# Mutating a minibinder against CsgC

The target was the curli assembly protein CsgC from Hymenobacter.

Target sequence: MKRVPLVLAALLAQPGGAFVQVPVPPCQARLELTQHDQLLTVAGHCRSTAPAPAHYRYQLLVTRQSRAGRSQNSQGGEFMLLPNQDLVLSQVRVSALAHDEYQAKLLIFDLQGQIVARDSAGQGTAMH

Starting minibinder: MTAVDFFRQWLADAERGRAEGVDVEVVSGLRPAEDPSEQEFWAQATYRPADGSVNIVRLEFNPAASRDVLAWIAAQ

Predicted starting complex, target first:
């Protein structure tokens, strides 16, 4: 996959002394999956990498696929993240049964609705 | 754990949320199929605690599991 170092780098060539920087994500999203006995806990984390407080929205989605069907758990809300803060947004607990497939996805949005951070994780494999 | 066990636990969680003062909306239905025995039961609980967050827990059952869950519901 080709990552174009930014069109913003091309904007640095603009006359008038404007500085162009490669966008730095304002925060980092991280999923933490912990299994204890037959229970899988999925926690969503967001850590600030910005020098100022900012408001965000999040969505944590956990899908469990079994022979009997599928379950989906979706959690979301608004939060403020302070500089240097590492915040636990929410947790989802699901039964961790053999042969079930799990997928987790954490999305962080700014208030304009743009995704500013994400993480995903899964357990189990589909075979063809 | 059976499909009925999962559904009962899901219901118990929703009832517990209401007992703790959370606004919980429960809806359910059948996904239609040409053969009625192949209909798929689904259920969705939306939790809206006072802090403004939203938690949605949705279950979808395959046809065999759906028949088991629906039979249990009818026996209640």
């Amino acid at each position: 996959m080709k990552r174009v170092p930014l069109v913003l780098a091309a904007l640095l060539a603009q006359p008038g002394g404007a500085f162009v920087q490669v966008p730095v994500p304002p925060c980092q999203a991280r999923l933490e999956l912990t299994q204890h006995d037959q229970l899988l806990t999925v926690a969503g984390h967001c850590r600030s990498t910005a020098p100022a407080p900012a408001h965000y929205r999040y969505q944590l989605l956990v899908t469990r696929q079994s022979r009997a069907g599928r379950s989906q758990n979706s959690q979301g809300g608004e939060f403020m993240l302070l500089p240097n803060q590492d915040l636990v947004l929410s947790q989802v607990r699901v039964s961790a049964l053999a042969h079930d497939e799990y997928q987790a996805k954490l999305l962080i949005f700014d208030l304009q609705g743009q995704i500013v951070a994400r993480d995903s994780a899964g357990q189990g494999t589909a075979m063809h | 754990m059976t499909a009925v066990d999962f559904f009962r636990q899901w219901l118990a969680d929703a009832e517990r949320g209401r007992a703790e003062g959370v606004d919980v909306e429960v809806v359910s239905g059948l996904r239609p199929a040409e053969d009625p025995s192949e209909q798929e039961f689904w259920a969705q609980a939306t939790y809206r605690p006072a802090d403004g967050s939203v938690n949605i827990v949705r279950l979808e059952f395959n046809p065999a599991a759906s028949r088991d869950v629906l039979a249990w519901i009818a026996a209640q």

All structures and binding outcomes here were predicted by computer, and none was measured.

## The binder's third strand and its neighbors

The first design combined V57→Q and L59→V in strand 3. V57 had only grazed target Q72 and N73, while L59 rested against target S71. The pair was predicted to weaken binding, so the starting binder remained the template, the best design so far. Both new residues kept the old contacts, leaving the loss unexplained.

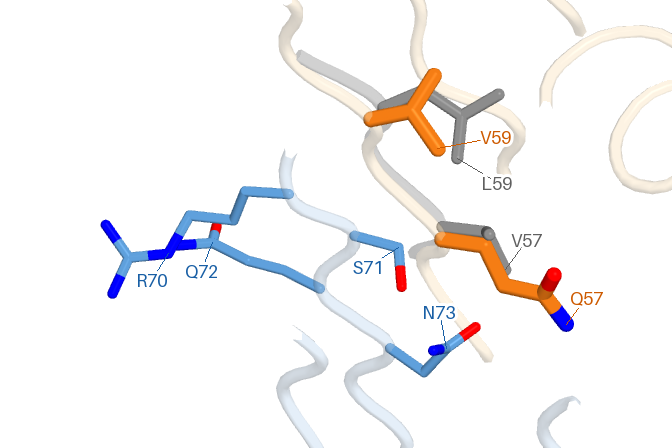
V57→Q and L59→V near target R70 to N73, with old side chains gray, new ones orange and target residues blue. Each close-up shows one of several predicted models, with close polar atoms joined by dashes; the discussion ignores those that don't recur across predictions.

N55→S and F61→Q changed a residue lying against target Q75 and one brushing target A68 and G69. Together they weakened predicted binding. S55 hydrogen-bonded to target N73 and Q75, but binder L59 left target S71, and binder N62 lost its bonds to target R67 and A68. Those losses may have outweighed the gains.

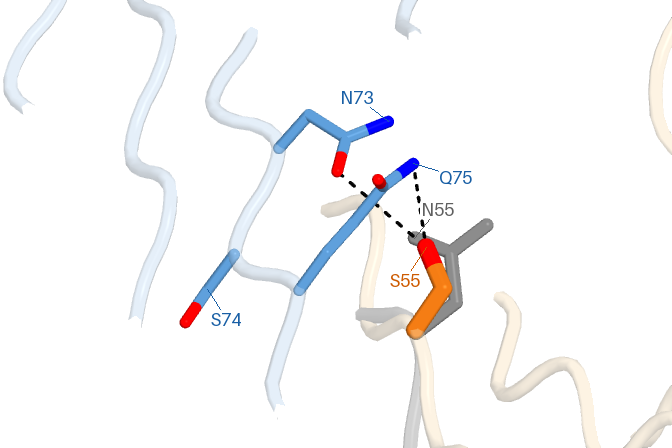
N55→S beside target N73, S74 and Q75.

Next came I56→R, at a residue whose backbone bonded to target S74, with F61→V at the lightly engaged position 61. The model returned essentially unaltered binding, and neither was kept. R56 retained the backbone bond, which needs no particular side chain, and V61 still skimmed target A68 and G69.

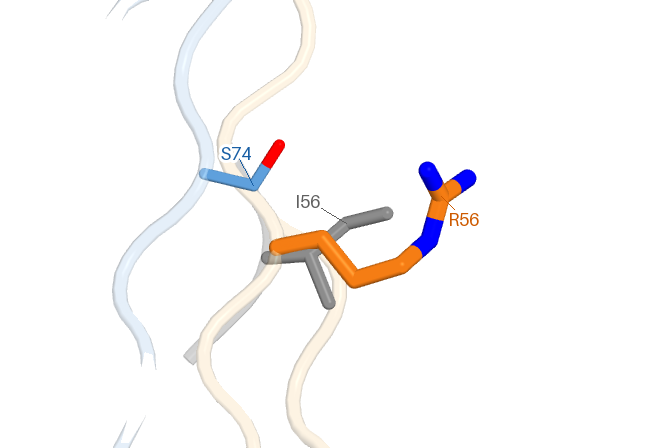
I56→R beside target S74.

R58→S and A65→V altered the backbone partner of target Q72 and a helix 2 alanine nestled against target A68. Predicted affinity fell below the template's. The binder could not be placed reliably, so there were no contacts to explain why.

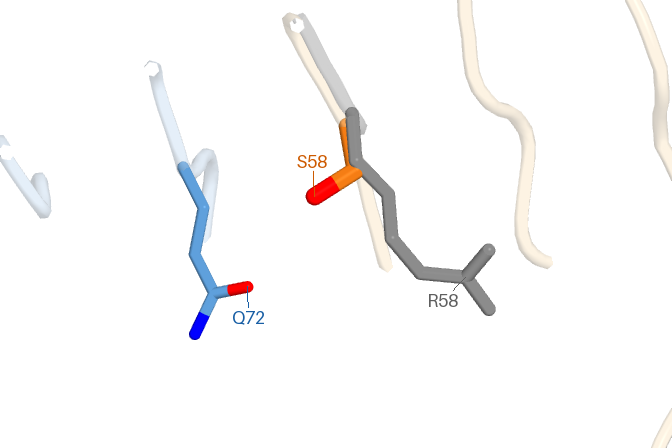
R58→S beside target Q72.

## The loop, helix 2 and the strand leading to them

F61→L and A65→N replaced two neighbors of target A68, the first touching it lightly and the second more closely. This variant was modelled as a poorer binder. It too lacked a dependable bound structure. The change at position 65 was a shared suspect, though neither design isolated it.

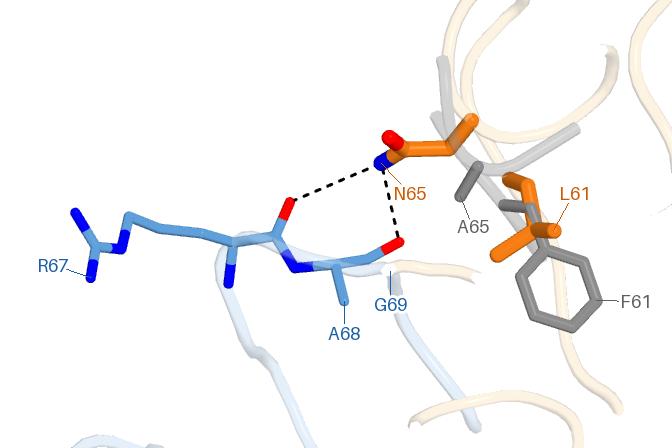
F61→L and A65→N near target R67, A68 and G69.

N62→I changed a loop residue that hydrogen-bonded to the backbone of target R67 and both paired with and leaned on target A68. The mutation was expected to make little difference and was not kept. I62 lost the R67 bond but preserved both A68 contacts, suggesting that the lost bond was dispensable.

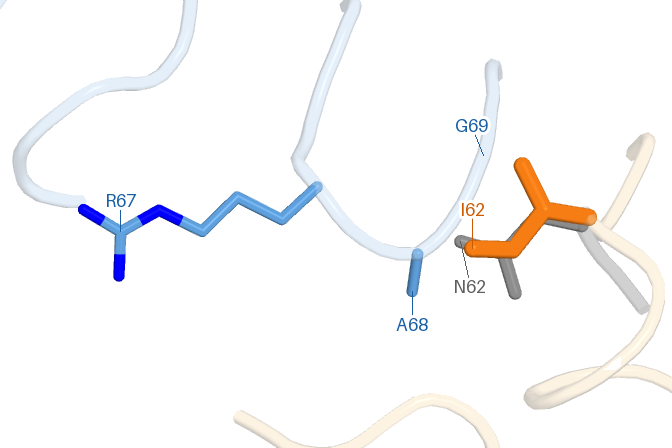
N62→I beside target R67, A68 and G69.

Back on the strand, V54→T and N55→Q changed the backbone partner of target G76 and the residue resting on target Q75. They greatly improved predicted binding, and both entered the template. T54 kept its backbone bond, while Q55 stayed against Q75 and added a hydrogen bond to target N73. Glutamine's extra carbon plausibly gave its amide the necessary reach, although T54 may also have contributed.

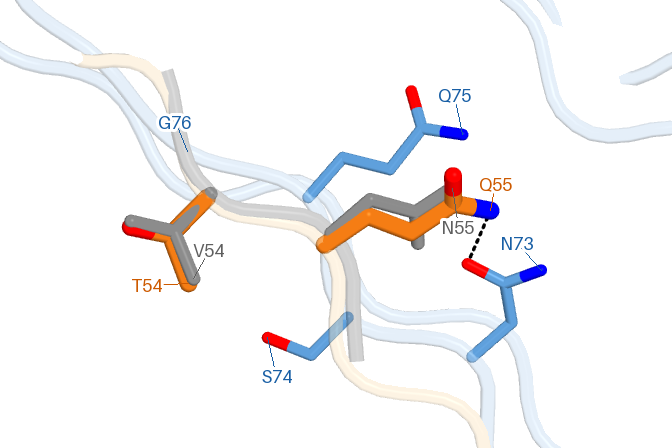
V54→T and N55→Q along target N73 to G76.

A65→D put an acid in place of the small methyl group against target A68. The model reported severely impaired binding, with no trustworthy placement of the binder. This single mutation suggested that the spot had little tolerance for extra size or charge, consistent with the earlier valine and asparagine designs.

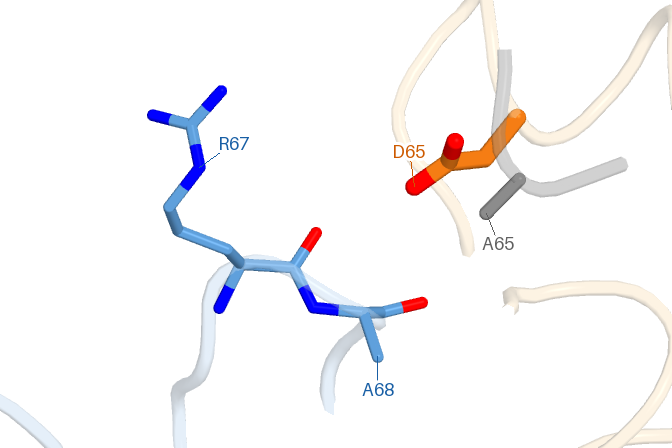
A65→D near target R67 and A68.

I56→N and L59→I changed the residues that paired with target S74 and rested on target S71. Computed affinity diminished. Both contacts survived, and binder F6 also reached S71, so the interface offered no clear explanation.

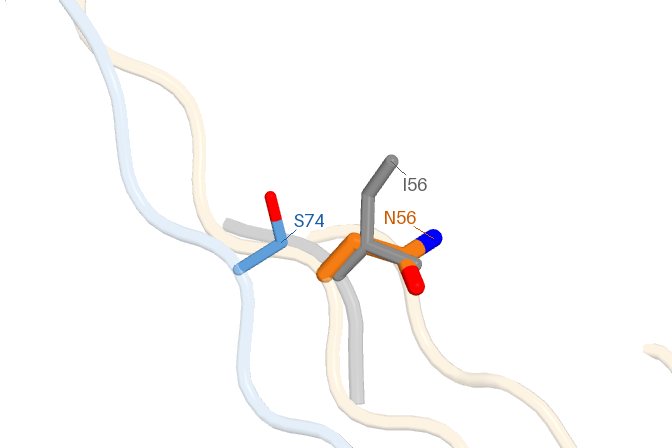
I56→N beside target S74.

T54→K and N62→V altered opposite ends of the paired segment, where T54 bonded to target G76 and N62 to target R67 and A68. The variant behaved as an improved binder in the model and became the template. The backbone bonds to G76 and A68 persisted, and V62 sat against A68 without bonding to R67. Valine is a reasonable neighbor for a nonpolar alanine, but no new contact explained the gain, and neither mutation could be credited alone.

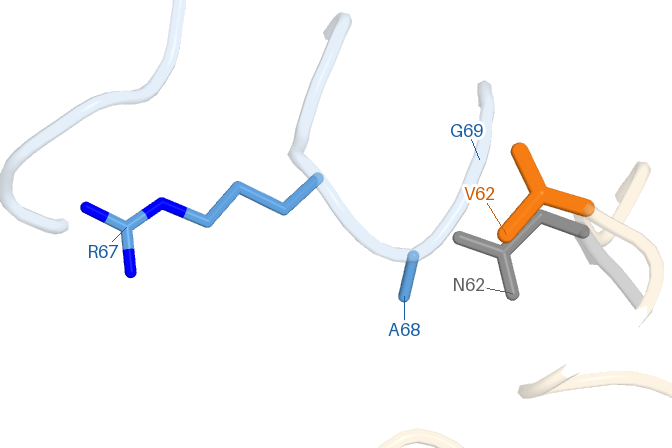
N62→V beside target R67, A68 and G69.

## Both ends of the paired segment and the backbone between

Q55→Y replaced the glutamine that bonded to target N73 and lay against target Q75. This was predicted to make binding much weaker. Tyrosine still met Q75 but lost the hydrogen bond, and a new contact between binder V57 and target N73 did not compensate. The flexible amide probably suited this polar patch better than a rigid ring.

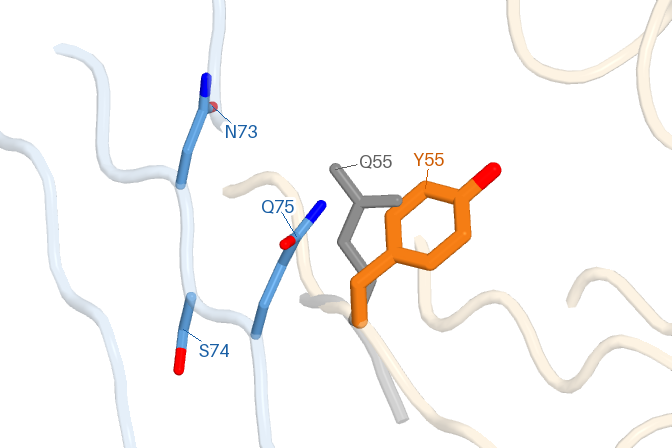
Q55→Y beside target N73, S74 and Q75.

V62→Y and A65→L enlarged two side chains resting on target A68. They sharply weakened modelled binding. Y62 spread across target R67, A68 and G69 and kept its backbone bond, while L65 still touched A68. Crowding may have offset the broader contact, in line with the other enlargements at position 65.

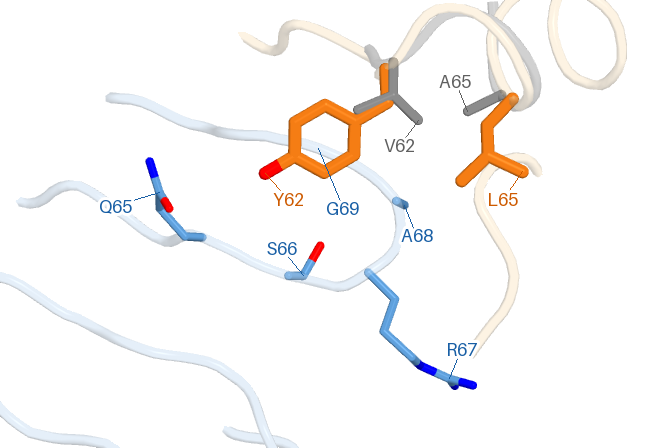
V62→Y and A65→L near target Q65 to G69.

I56→L and R58→P changed the backbone partners of target S74 and Q72. The prediction was for greatly impaired binding. The binder docked differently, with L56 making no consistent contact and P58 scarcely reaching Q72. Proline lacks the backbone NH used in strand pairing, making it the likelier cause, though it was not tested alone.

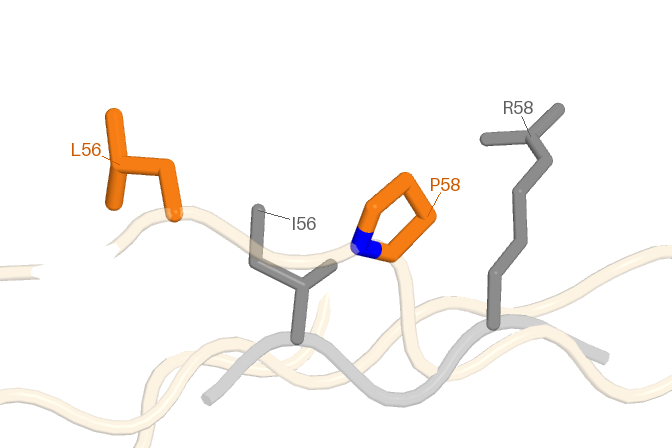
I56→L and R58→P, with the old binder overlaid on the new pose.

Q55→N and V62→N restored two original asparagines, replacing the partner of target N73 and Q75 and the valine against target A68. Predicted affinity dropped far below the template's. N62 bonded to the backbone of target R67 and A68, but N55 made no bond to N73. This again pointed to glutamine's reach, although both reversions could have mattered.

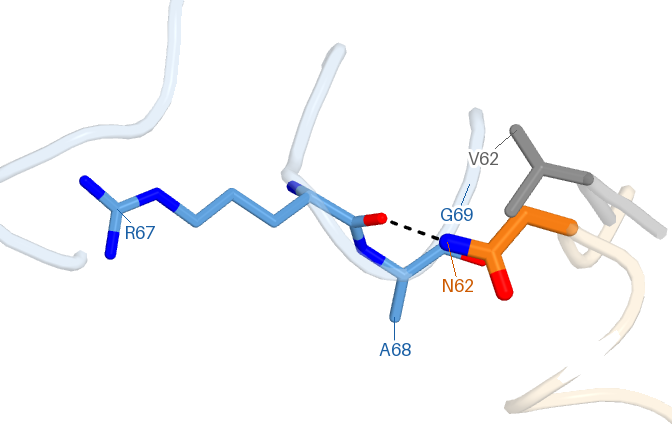
V62→N beside target R67, A68 and G69.

## Along strand 3 and across to helix 1

V57→R and F61→L replaced residues with only glancing contacts, the first with target Q72 and N73, the second with target A68 and G69. The variant was modelled as a weaker binder. R57 pressed against N73 and bonded to the backbone of target R93, while L61 remained peripheral. However, binder K54 lost its bond to target G76, and binder F6 left target L97. The new contacts may have come at the expense of strand pairing.

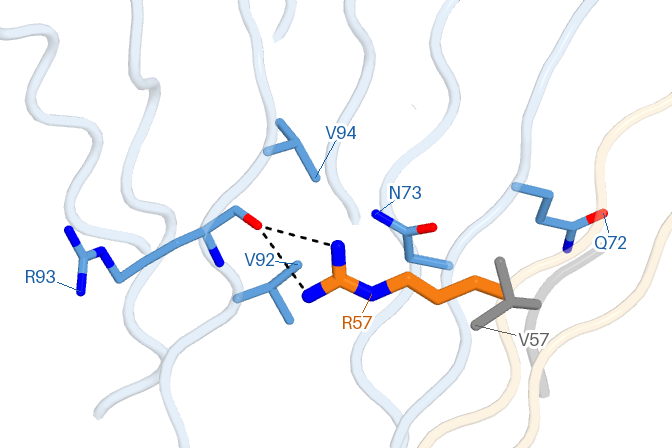
V57→R near target Q72, N73 and R93.

Q55→N and V57→T shortened the residue bonded to target N73 and gave a hydroxyl to the one that merely brushed it. Binding was expected to be much weaker. The binder adopted another arrangement, with N55 against target Y58 and T57 hydrogen-bonded to target Q75. Losing the glutamine while adding a polar group nearby may have favored this rearrangement.

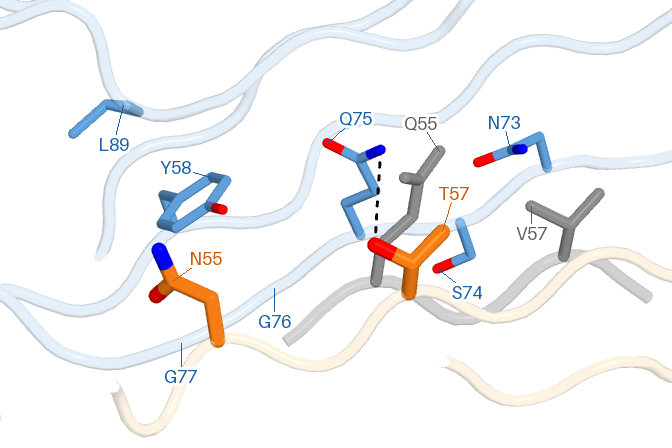
Q55→N and V57→T near target Y58, N73 and Q75, with the old binder overlaid on the new pose.

K54→H and E60→I changed the backbone partners of target G76 and R70. They greatly weakened predicted binding. The binder shifted and both bonds disappeared, leaving H54 with faint contacts and I60 against target S71. Binder Q55 also lost its hold on target N73 and Q75. Removing an acid near the positive R70 was a plausible cause, but the histidine's effect could not be separated.

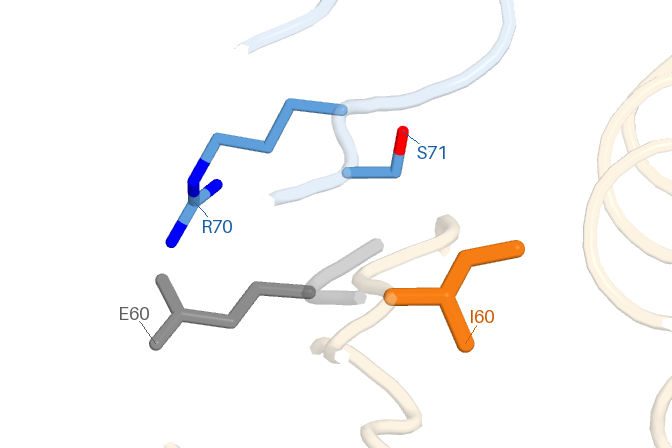
E60→I near target R70 and S71, with the old binder overlaid on the new pose.

In helix 1, F6→E replaced an aromatic ring lying against target R64 and L97. The model indicated improved binding, and the mutation was kept. E6 exchanged that packing for a salt bridge with R64, suggesting that a complementary charge served this arginine better than a nonpolar ring.

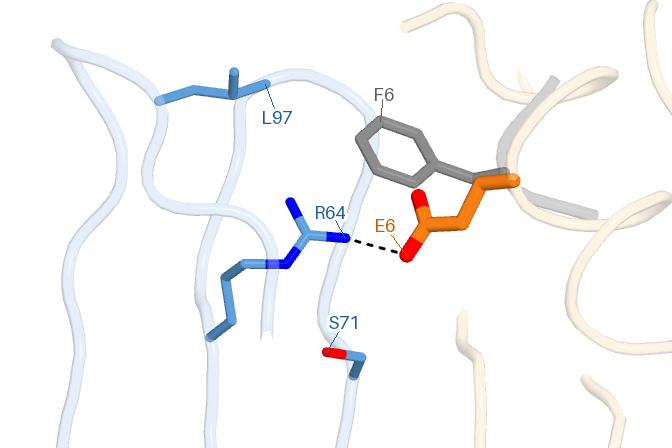
F6→E near target R64, S71 and L97.

## The whole interface

The best design carried F6→E, V54→K, N55→Q and N62→V. It was predicted to bind far better than the starting binder, with a confidently modelled interface.

Final sequence: MTAVDEFRQWLADAERGRAEGVDVEVVSGLRPAEDPSEQEFWAQATYRPADGSKQIVRLEFVPAASRDVLAWIAAQ

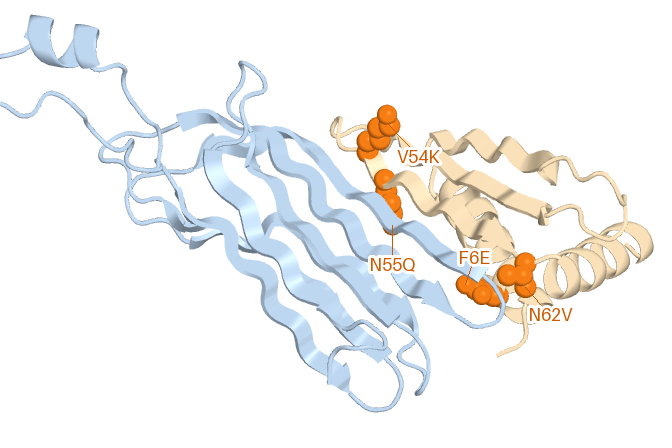
The final complex, with the target pale blue, the binder pale orange and side chains that differ from the start as orange spheres.

The predictions favored a binder that paired its strand with the target's, using the backbones of binder positions 54, 56, 58 and 60 to meet target G76, S74, Q72 and R70. Binder position 62 extended that pairing to target A68.

Around this framework, the favored side chains were a glutamine at 55 to reach target N73 and Q75, and glutamates at 6 and 60 to form salt bridges with target R64 and R70. Leucine at 59 rested on target S71, while a modest nonpolar residue at 62 and a small alanine at 65 suited target A68. Lysine at 54 was retained, though its own contribution was never isolated.

The predictions argued most directly against tyrosine at 55 and aspartate at 65. With less certainty, because the mutations came in pairs, they also discouraged shortening Q55, putting proline in the paired strand, removing the acid at 60 or adding bulk around target A68.